Mutating a minibinder against a bacterial 3D domain-containing protein

A methionine in one of the target's loops marked this site, offering a flexible, greasy side chain for a binder to lean on. The target was a 3D domain-containing protein from the bacterial candidate phyla, and the binder was a helical miniprotein of 82 residues. Every structure and every effect on binding described here came from computation, not experiment.

Target sequence: MVAVSNPAEPVSFKKLKVIITGYSSTSWQTDNTPFITASGKYVEDGFVANNMLPFGTRVRIPELYGDKIFVVEDRMNSKKGYYHIDVWFEDYHQAKDFGAKITYIEVLEG

Starting binder sequence: QFESDLSREDRVELARSAVEFFREAERRGYSIERLRERLSERQVEKFRRRLRGDEPVEDLSNEELIEFLDMVDEGMYEIFNQ

Folding the sequences together gives this model.
């Protein structure tokens, strides 16, 4: 029987490879609230969209952003796989130029 | 869509990472056994064989990798909704 751990340190699922892309809040693609995320917050730098993780989950993207902490506050198109992270950019062209890549993330549980 | 543009090698990379994810989740006491409520026994056993390494993901065809990654989605849902 595997015991449920009470971690003395934050337990993370390291080296989970995901597809990572960028998005922005453009009024031509959304309804009446283009800057309000699925979690009901005003979008800002450091927010990501993902269909797997609960809102409020903190992640790092070490290879691209080092120690920067992102927070899941948005959802993606329901047809996207759960191993897909969409990073929010204020500028449409930054989001577009970000492209698509495969990288690992760290999910922080504490 | 972007997933349709992935090379086989990209899919293998994602699949290998997913295997390590589920192994770590199991070590921490998470379970994917509730998949049996939504999926056939055959589907779940095939998925578990691949997670165990009985059928290495690097040996799967591209079509089998697509199927496996769909099951990864289902398994991750179970992990994060316990």
């Amino acid at each position: 029987m595997v015991a449920v751990s009470n971690p003395a340190e934050p337990v993370s699922f390291k080296k989970l490879k995901v597809i990572i892309t960028g998005y922005s809040s453009t009024s031509w693609q959304t309804d009446n609230t283009p800057f309000i995320t699925a979690s009901g917050k005003y979008v800002e730098d450091g927010f990501v969209a993902n269909n797997m993780l609960p809102f409020g989950t903190r992640v790092r993207i070490p290879e691209l952003y080092g120690d920067k902490i992102f927070v899941v506050e948005d959802r993606m198109n329901s047809k996207k796989g759960y191993y897909h992270i969409d990073v929010w950019f204020e500028d449409y062209h930054q989001a577009k130029d970000f492209g698509a890549k495969i990288t690992y993330i760290e999910v922080l549980e504490g | 869509q972007f997933e349709s543009d992935l090379s086989r090698e990209d899919r293998v990379e994602l699949a290998r990472s997913a295997v390590e994810f589920f192994r770590e989740a199991e070590r921490r006491g998470y379970s994917i056994e509730r998949l049996r409520e939504r999926l056939s026994e055959r589907q779940v056993e095939k998925f578990r064989r691949r997670l165990r390494g009985d059928e290495p993901v690097e040996d799967l065809s591209n079509e089998e990798l697509i199927e496996f990654l769909d099951m990864v989605d289902e398994g991750m849902y179970e992990i994060f909704n316990q």

At the outset, the binder's first helix lay along the target strand carrying Leu16 to Ile19. Its fourth helix met the target's loops at that methionine, Met52, and at Tyr82 and Tyr83. Each design mutated the current lead, initially the starting binder, and was compared with it.

Once phenylalanine 2 was changed to arginine and serine 17 to asparagine, the binder was predicted to grip the target more loosely. Its Phe2 had rested on the target's Ile19 and Ala100, while its Ser17 had hydrogen-bonded to the backbone of target Lys15 and Lys17. The new design could not be placed reliably, and either mutation might have been responsible.

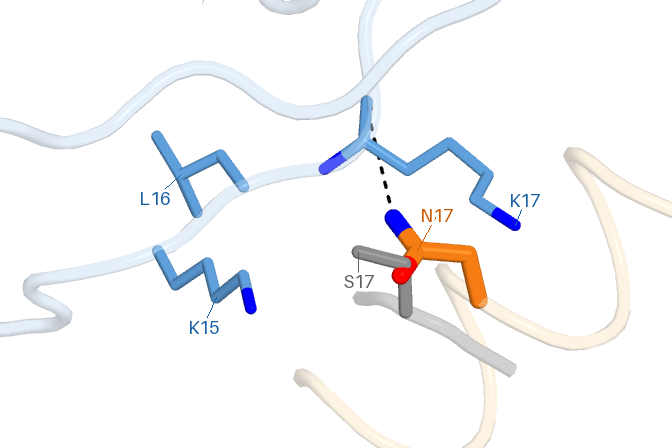
Serine 17 to asparagine near the target's Lys15, Leu16 and Lys17, with the old side chain gray, the new one orange and target residues blue. The close-ups each come from a single predicted structure, whose polar contacts are dashed; the description keeps to bonds found in a majority of the models.

With phenylalanine 2 changed to leucine, the binder was expected to bind about as strongly. Leucine lost the target's Ile19 and only grazed Ala100, while the binder's Tyr77 replaced its Met76 and Phe80 against target Met52. An aromatic ring in this loop seemed dispensable.

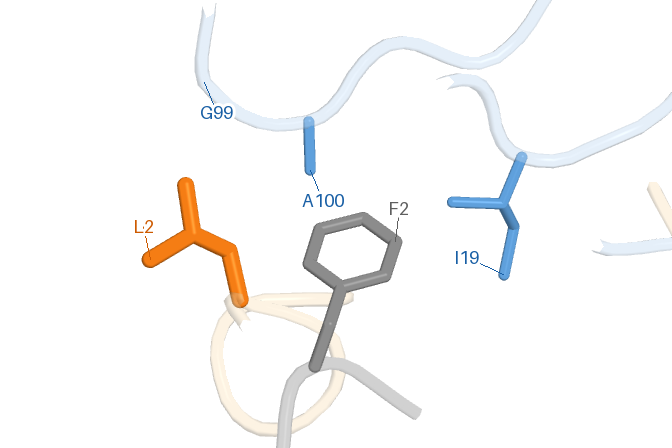
Phenylalanine 2 to leucine, with the target's Ile19, Gly99 and Ala100.

There was reason to expect that glutamate 13 to tyrosine weakened binding. This first-helix glutamate had formed a salt bridge with the target's Lys17, which a neutral tyrosine could not reproduce. No dependable pose emerged, but the lost charge pairing was a plausible cause.

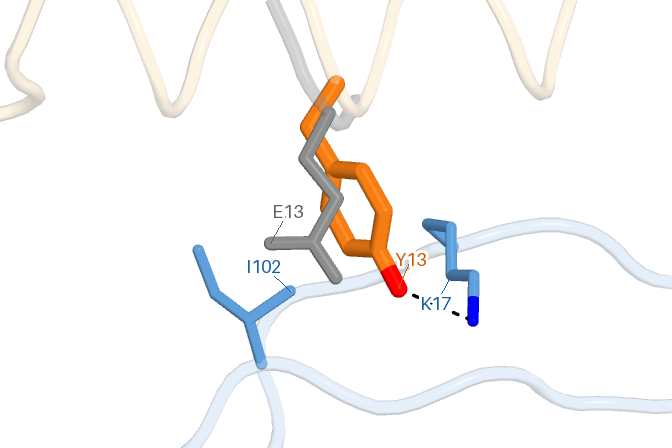
Glutamate 13 to tyrosine, with the target's Lys17 and Ile102.

Predicted affinity following leucine 14 to arginine turned out far lower. The leucine had nestled among the target's Lys17, Val18, Ile19, Tyr83 and Ile102. The variant's position was uncertain, but burying a charge on this largely nonpolar surface, next to a lysine, was probably costly.

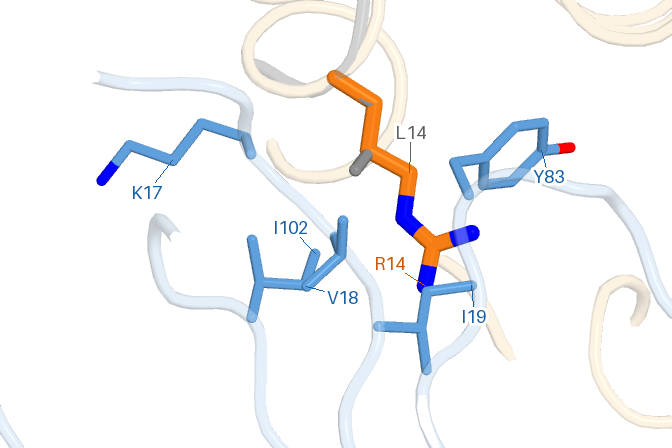
Leucine 14 to arginine laid onto the earlier pose, with the target's Lys17, Val18, Ile19, Tyr83 and Ile102.

Once serine 4 became alanine and aspartate 73 became glycine, the modelled grip was tighter, and this design became the current lead. Binder position 4, in a loop, had no lasting target contact either way. Asp73, on the fourth helix, had pressed against the target's Gly81 and Tyr82 and hydrogen-bonded to the Tyr82 backbone. Glycine merely brushed Tyr82, and the binder's Asn81 gained a hydrogen bond to the backbone of target Met52. Removing the aspartate may have let the helix settle, although neither mutation was tested alone.

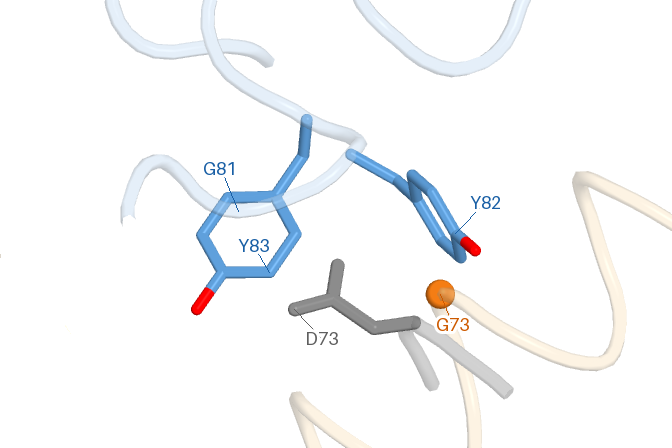
Aspartate 73 to glycine, with the target's Gly81, Tyr82 and Tyr83.

With methionine 76 changed to phenylalanine, the binder was predicted to bind about as strongly as the current lead. The ring kept this fourth-helix position against the target's Leu16 and Met52 and also reached Tyr83. The added contact brought no clear benefit, and methionine stayed.

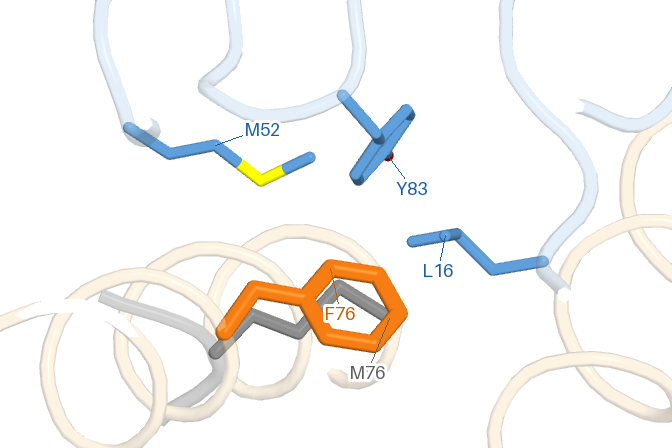
Methionine 76 to phenylalanine, with the target's Leu16, Met52 and Tyr83.

Phenylalanine 2 to tyrosine, together with glycine 73 to alanine, was expected to weaken binding. The tyrosine left the target's Ile19 and Ala100 for its Lys80 and His84. The alanine met target Tyr82, which the binder's Tyr77 no longer touched. The added methyl group may have crowded the loop, but the relocated ring could equally have been to blame.

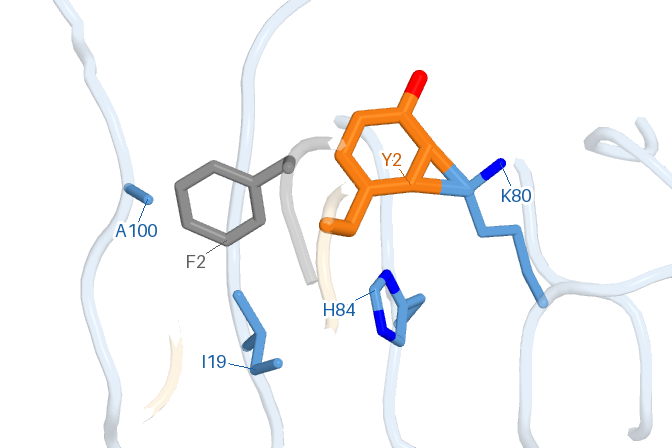
Phenylalanine 2 to tyrosine, with the target's Ile19, Lys80, His84 and Ala100.

Computed affinity following methionine 76 to valine was essentially unchanged. The shorter side chain kept the target's Met52 but lost Leu16. The binder's Val72 picked up target Tyr83, while its Phe80 let go of Met52. Position 76 apparently accepted nonpolar side chains of quite different sizes.

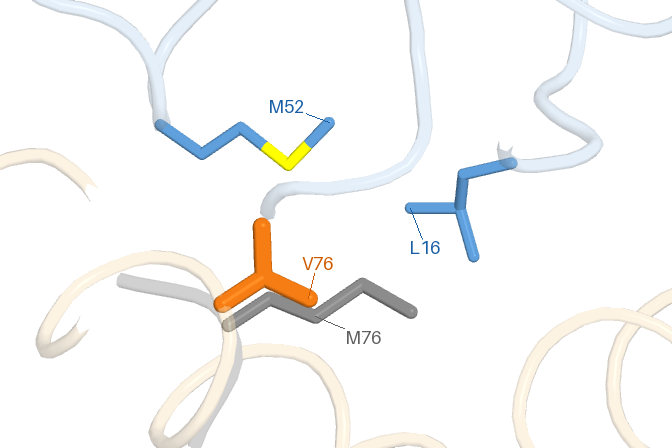
Methionine 76 to valine, with the target's Leu16 and Met52.

Once glutamate 74 became alanine, the binder was predicted to hold on about as tightly. Both residues only skimmed the target's Tyr82 from the fourth helix, so the charge probably contributed little. A new contact between binder Tyr30 and target Phe13 made no evident difference.

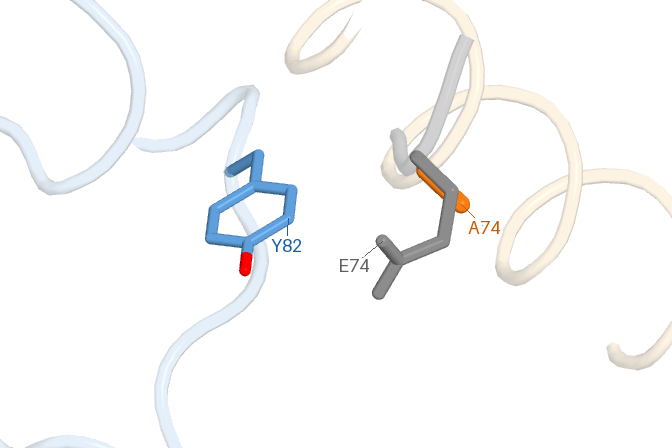
Glutamate 74 to alanine, with the target's Tyr82.

With tyrosine 77 changed to leucine, the binder was expected to bind with similar strength. The tyrosine had spanned the target's Met52 and Tyr82, whereas leucine kept only Met52. The pose shifted, bringing binder Leu69 and Val72 against Tyr82, perhaps offsetting that loss and the broken hydrogen bond from binder Asn81.

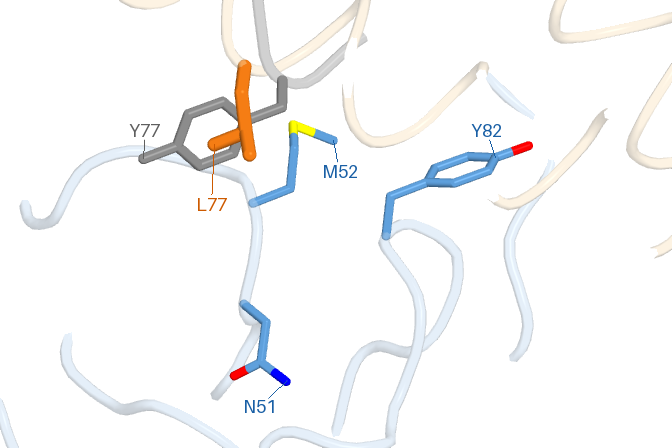
Tyrosine 77 to leucine, with the target's Asn51, Met52 and Tyr82.

There was reason to expect that leucine 14 to tryptophan made binding weaker. Tryptophan still met the target's Lys17, Val18 and Tyr83 but missed Ile19 and Ile102, and the binder's Asp10 also lost Ile102. Gains elsewhere, including a hydrogen bond from binder Glu13 to target Tyr104, did not compensate. Taken with the arginine result, this suggested a spot suited to a compact nonpolar side chain.

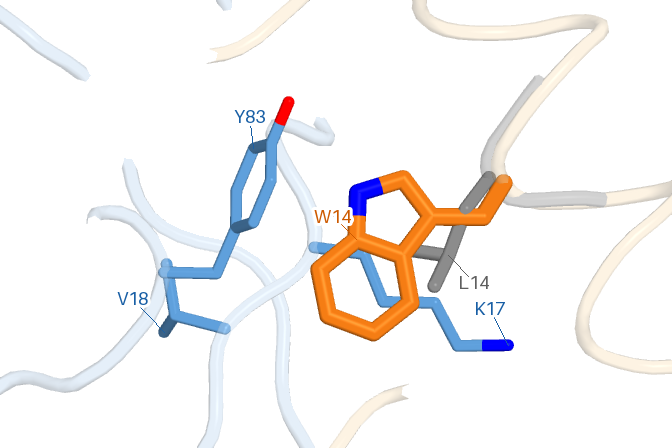
Leucine 14 to tryptophan, with the old binder laid onto the new pose beside the target's Lys17, Val18 and Tyr83.

Predicted affinity following serine 17 to glutamine and phenylalanine 21 to tyrosine, both in the first helix, was far lower. Glutamine kept the hydrogen bond to the backbone of target Lys17 and also reached Leu16 and Tyr82. The ring at 21 left the target's Leu16 for Val11, Phe13 and Met52. The binder shifted, pulling its Leu14 off target Val18 and its Met76 off Leu16. The new contacts seemed a poor trade for the original fit, though the two mutations could not be separated.

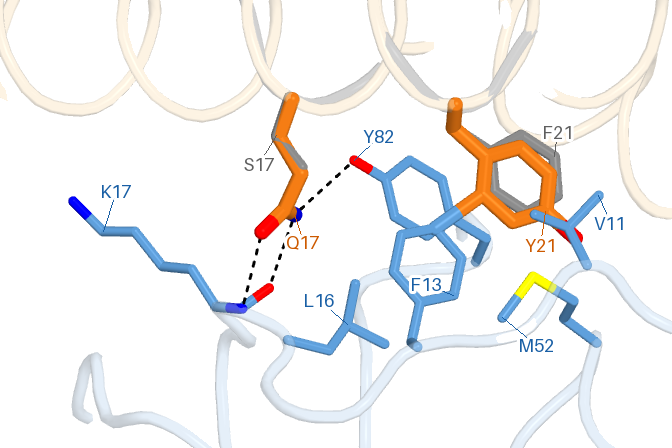
Serine 17 to glutamine and phenylalanine 21 to tyrosine, with the old binder laid onto the new pose beside the target's Val11, Phe13, Leu16, Lys17, Met52 and Tyr82.

Once phenylalanine 80 became serine, the modelled grip was far looser. From the fourth helix, the ring had covered the target's Met52, Leu53 and Val107. Serine scarcely reached Leu53, and binder Tyr77 lost target Tyr82. A small polar side chain probably left this hydrophobic patch unfilled.

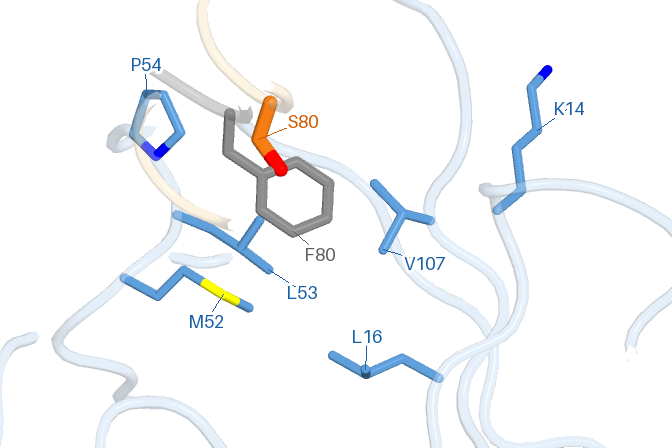
Phenylalanine 80 to serine, with target residues including Met52, Leu53 and Val107.

With tyrosine 77 changed to lysine, the binder was predicted to bind about as strongly. Lysine still lay against the target's Met52 and Tyr82, presumably through its hydrocarbon stem. Binder Glu74 gained a hydrogen bond to Tyr82, while binder Asn81 lost its bond to the Met52 backbone. As with leucine, no ring seemed necessary here.

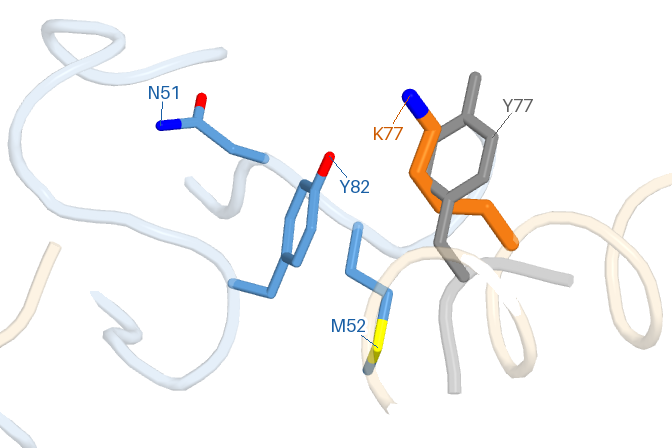
Tyrosine 77 to lysine, with the target's Asn51, Met52 and Tyr82.

Phenylalanine 21 to tryptophan was expected to make binding neither stronger nor weaker. The larger ring kept the target's Leu16 and spread over its Phe13, Lys14, Met52, Leu53 and Val107. However, the binder's Met76 lost Leu16, and its Phe80 lost Met52 and Val107. Tryptophan appeared largely to take over surface that its neighbors had already covered.

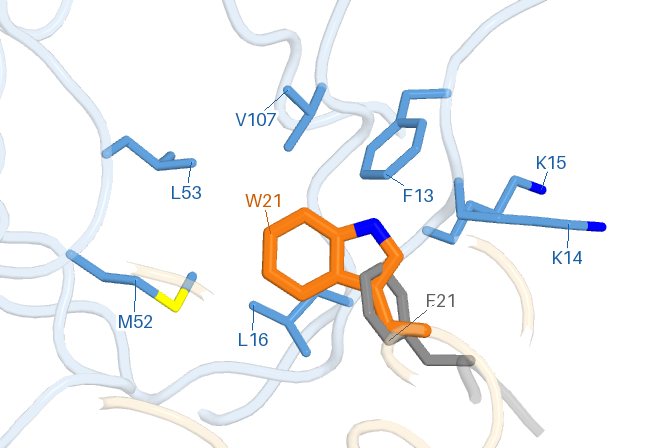
Phenylalanine 21 to tryptophan, with target residues including Phe13, Leu16, Met52, Leu53 and Val107.

Computed affinity following phenylalanine 80 to aspartate was far lower. No trustworthy pose was found. Like serine, aspartate was too short and polar to stand in for the ring on the target's Met52, Leu53 and Val107, and its charge would probably have been hard to bury.

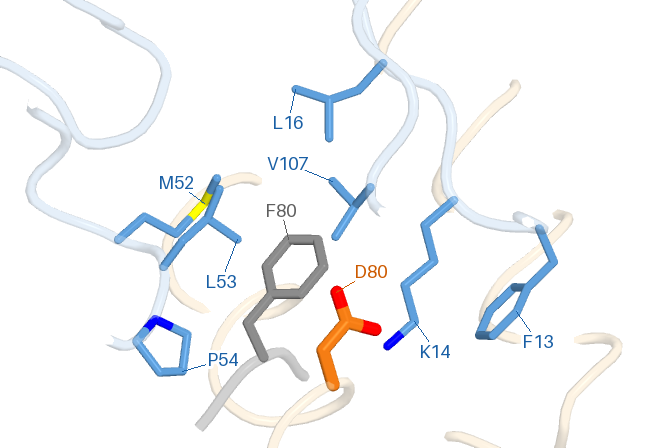
Phenylalanine 80 to aspartate laid onto the earlier pose, with target residues including Met52, Leu53 and Val107.

Once arginine 36 became leucine, the binder was predicted to grip more tightly, and this design became the current lead. Neither side chain, on the second helix, made steady contact with the target, although binder Glu74 now rested on target Tyr82. The contacts did not really explain the gain, which may have come through the binder's own fold.

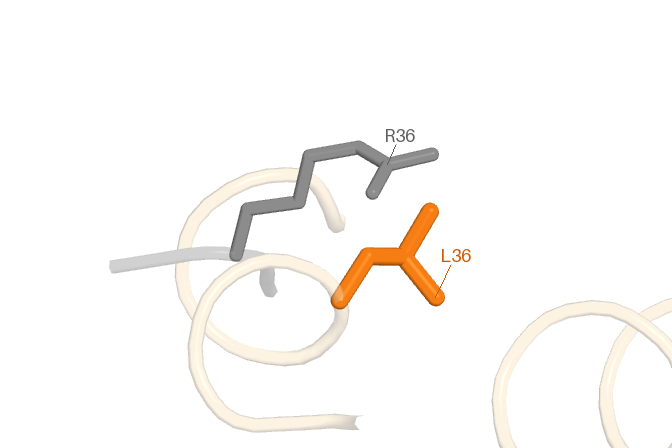
Arginine 36 to leucine, with the old binder laid onto the new pose and no target residue near enough to draw.

With serine 17 changed to tryptophan and tyrosine 30 to phenylalanine, the binder was expected to bind far less strongly. Tryptophan lay against the target's Leu16, Lys17 and Tyr104 but gave up the hydrogen bond to the Lys17 backbone. Loop residue 30 moved from target Val11 to Phe13. The binder's Leu14 lost Val18, its Phe80 lost Val107, and its Gly73 lost a backbone hydrogen bond to Tyr83. Bulk at 17 may have pried the surfaces apart, though its effect was not isolated.

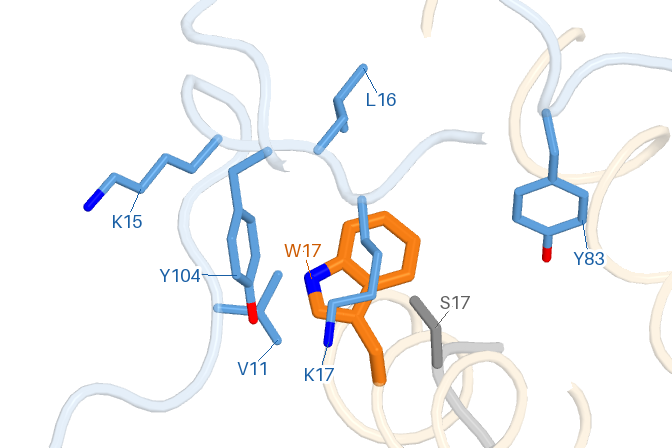
Serine 17 to tryptophan, with target residues including Leu16, Lys17 and Tyr104.

There was reason to expect that valine 72 to alanine strengthened binding, and this design became the current lead. Both side chains made only glancing contact with the target's Tyr83, so the contacts left the gain unexplained. Alanine favors helices more than valine does and might have steadied the fourth helix.

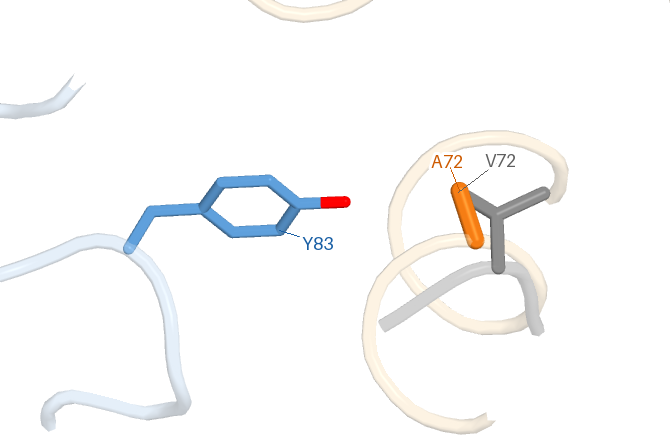
Valine 72 to alanine, with the target's Tyr83.

That design was the best overall, with a confidently modelled interface and far stronger predicted binding than the start. It carried serine 4 to alanine, arginine 36 to leucine, valine 72 to alanine and aspartate 73 to glycine.

Final binder sequence: QFEADLSREDRVELARSAVEFFREAERRGYSIERLLERLSERQVEKFRRRLRGDEPVEDLSNEELIEFLDMAGEGMYEIFNQ

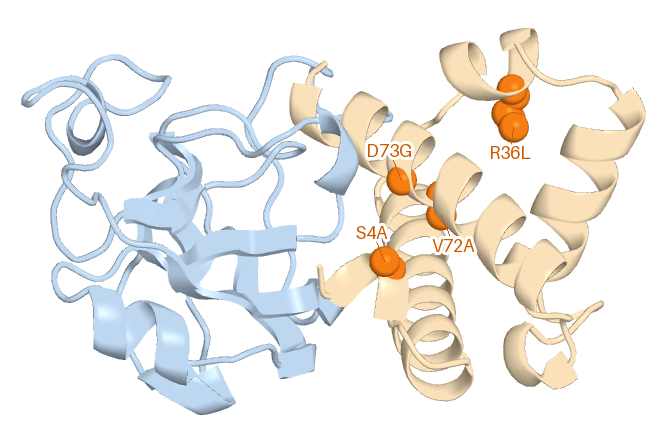
The whole final complex, with the target pale blue, the binder pale orange and side chains that differ from the start as orange spheres.

The predictions favored two nonpolar anchors on the binder: a compact leucine at 14 against the target's Val18 and Ile19, and phenylalanine at 80 over its Met52, Leu53 and Val107. They also favored keeping the binder's Glu13 paired with target Lys17, and probably its small Ser17 bonded to that residue's backbone, although position 17 was never changed alone. Beside the target's Tyr82 and Tyr83, the favored design had little bulk, with alanine at 72 and glycine at 73, whose backbone hydrogen-bonded to Tyr83. Away from the interface, it preferred leucine to arginine at 36. Binder positions 2, 21, 74, 76 and 77 each tolerated at least one substitution, but extra contacts there brought no predicted gain. The changes to avoid were charge or great bulk at 14, small polar residues at 80, loss of the acid at 13 and, less certainly, anything larger than serine at 17.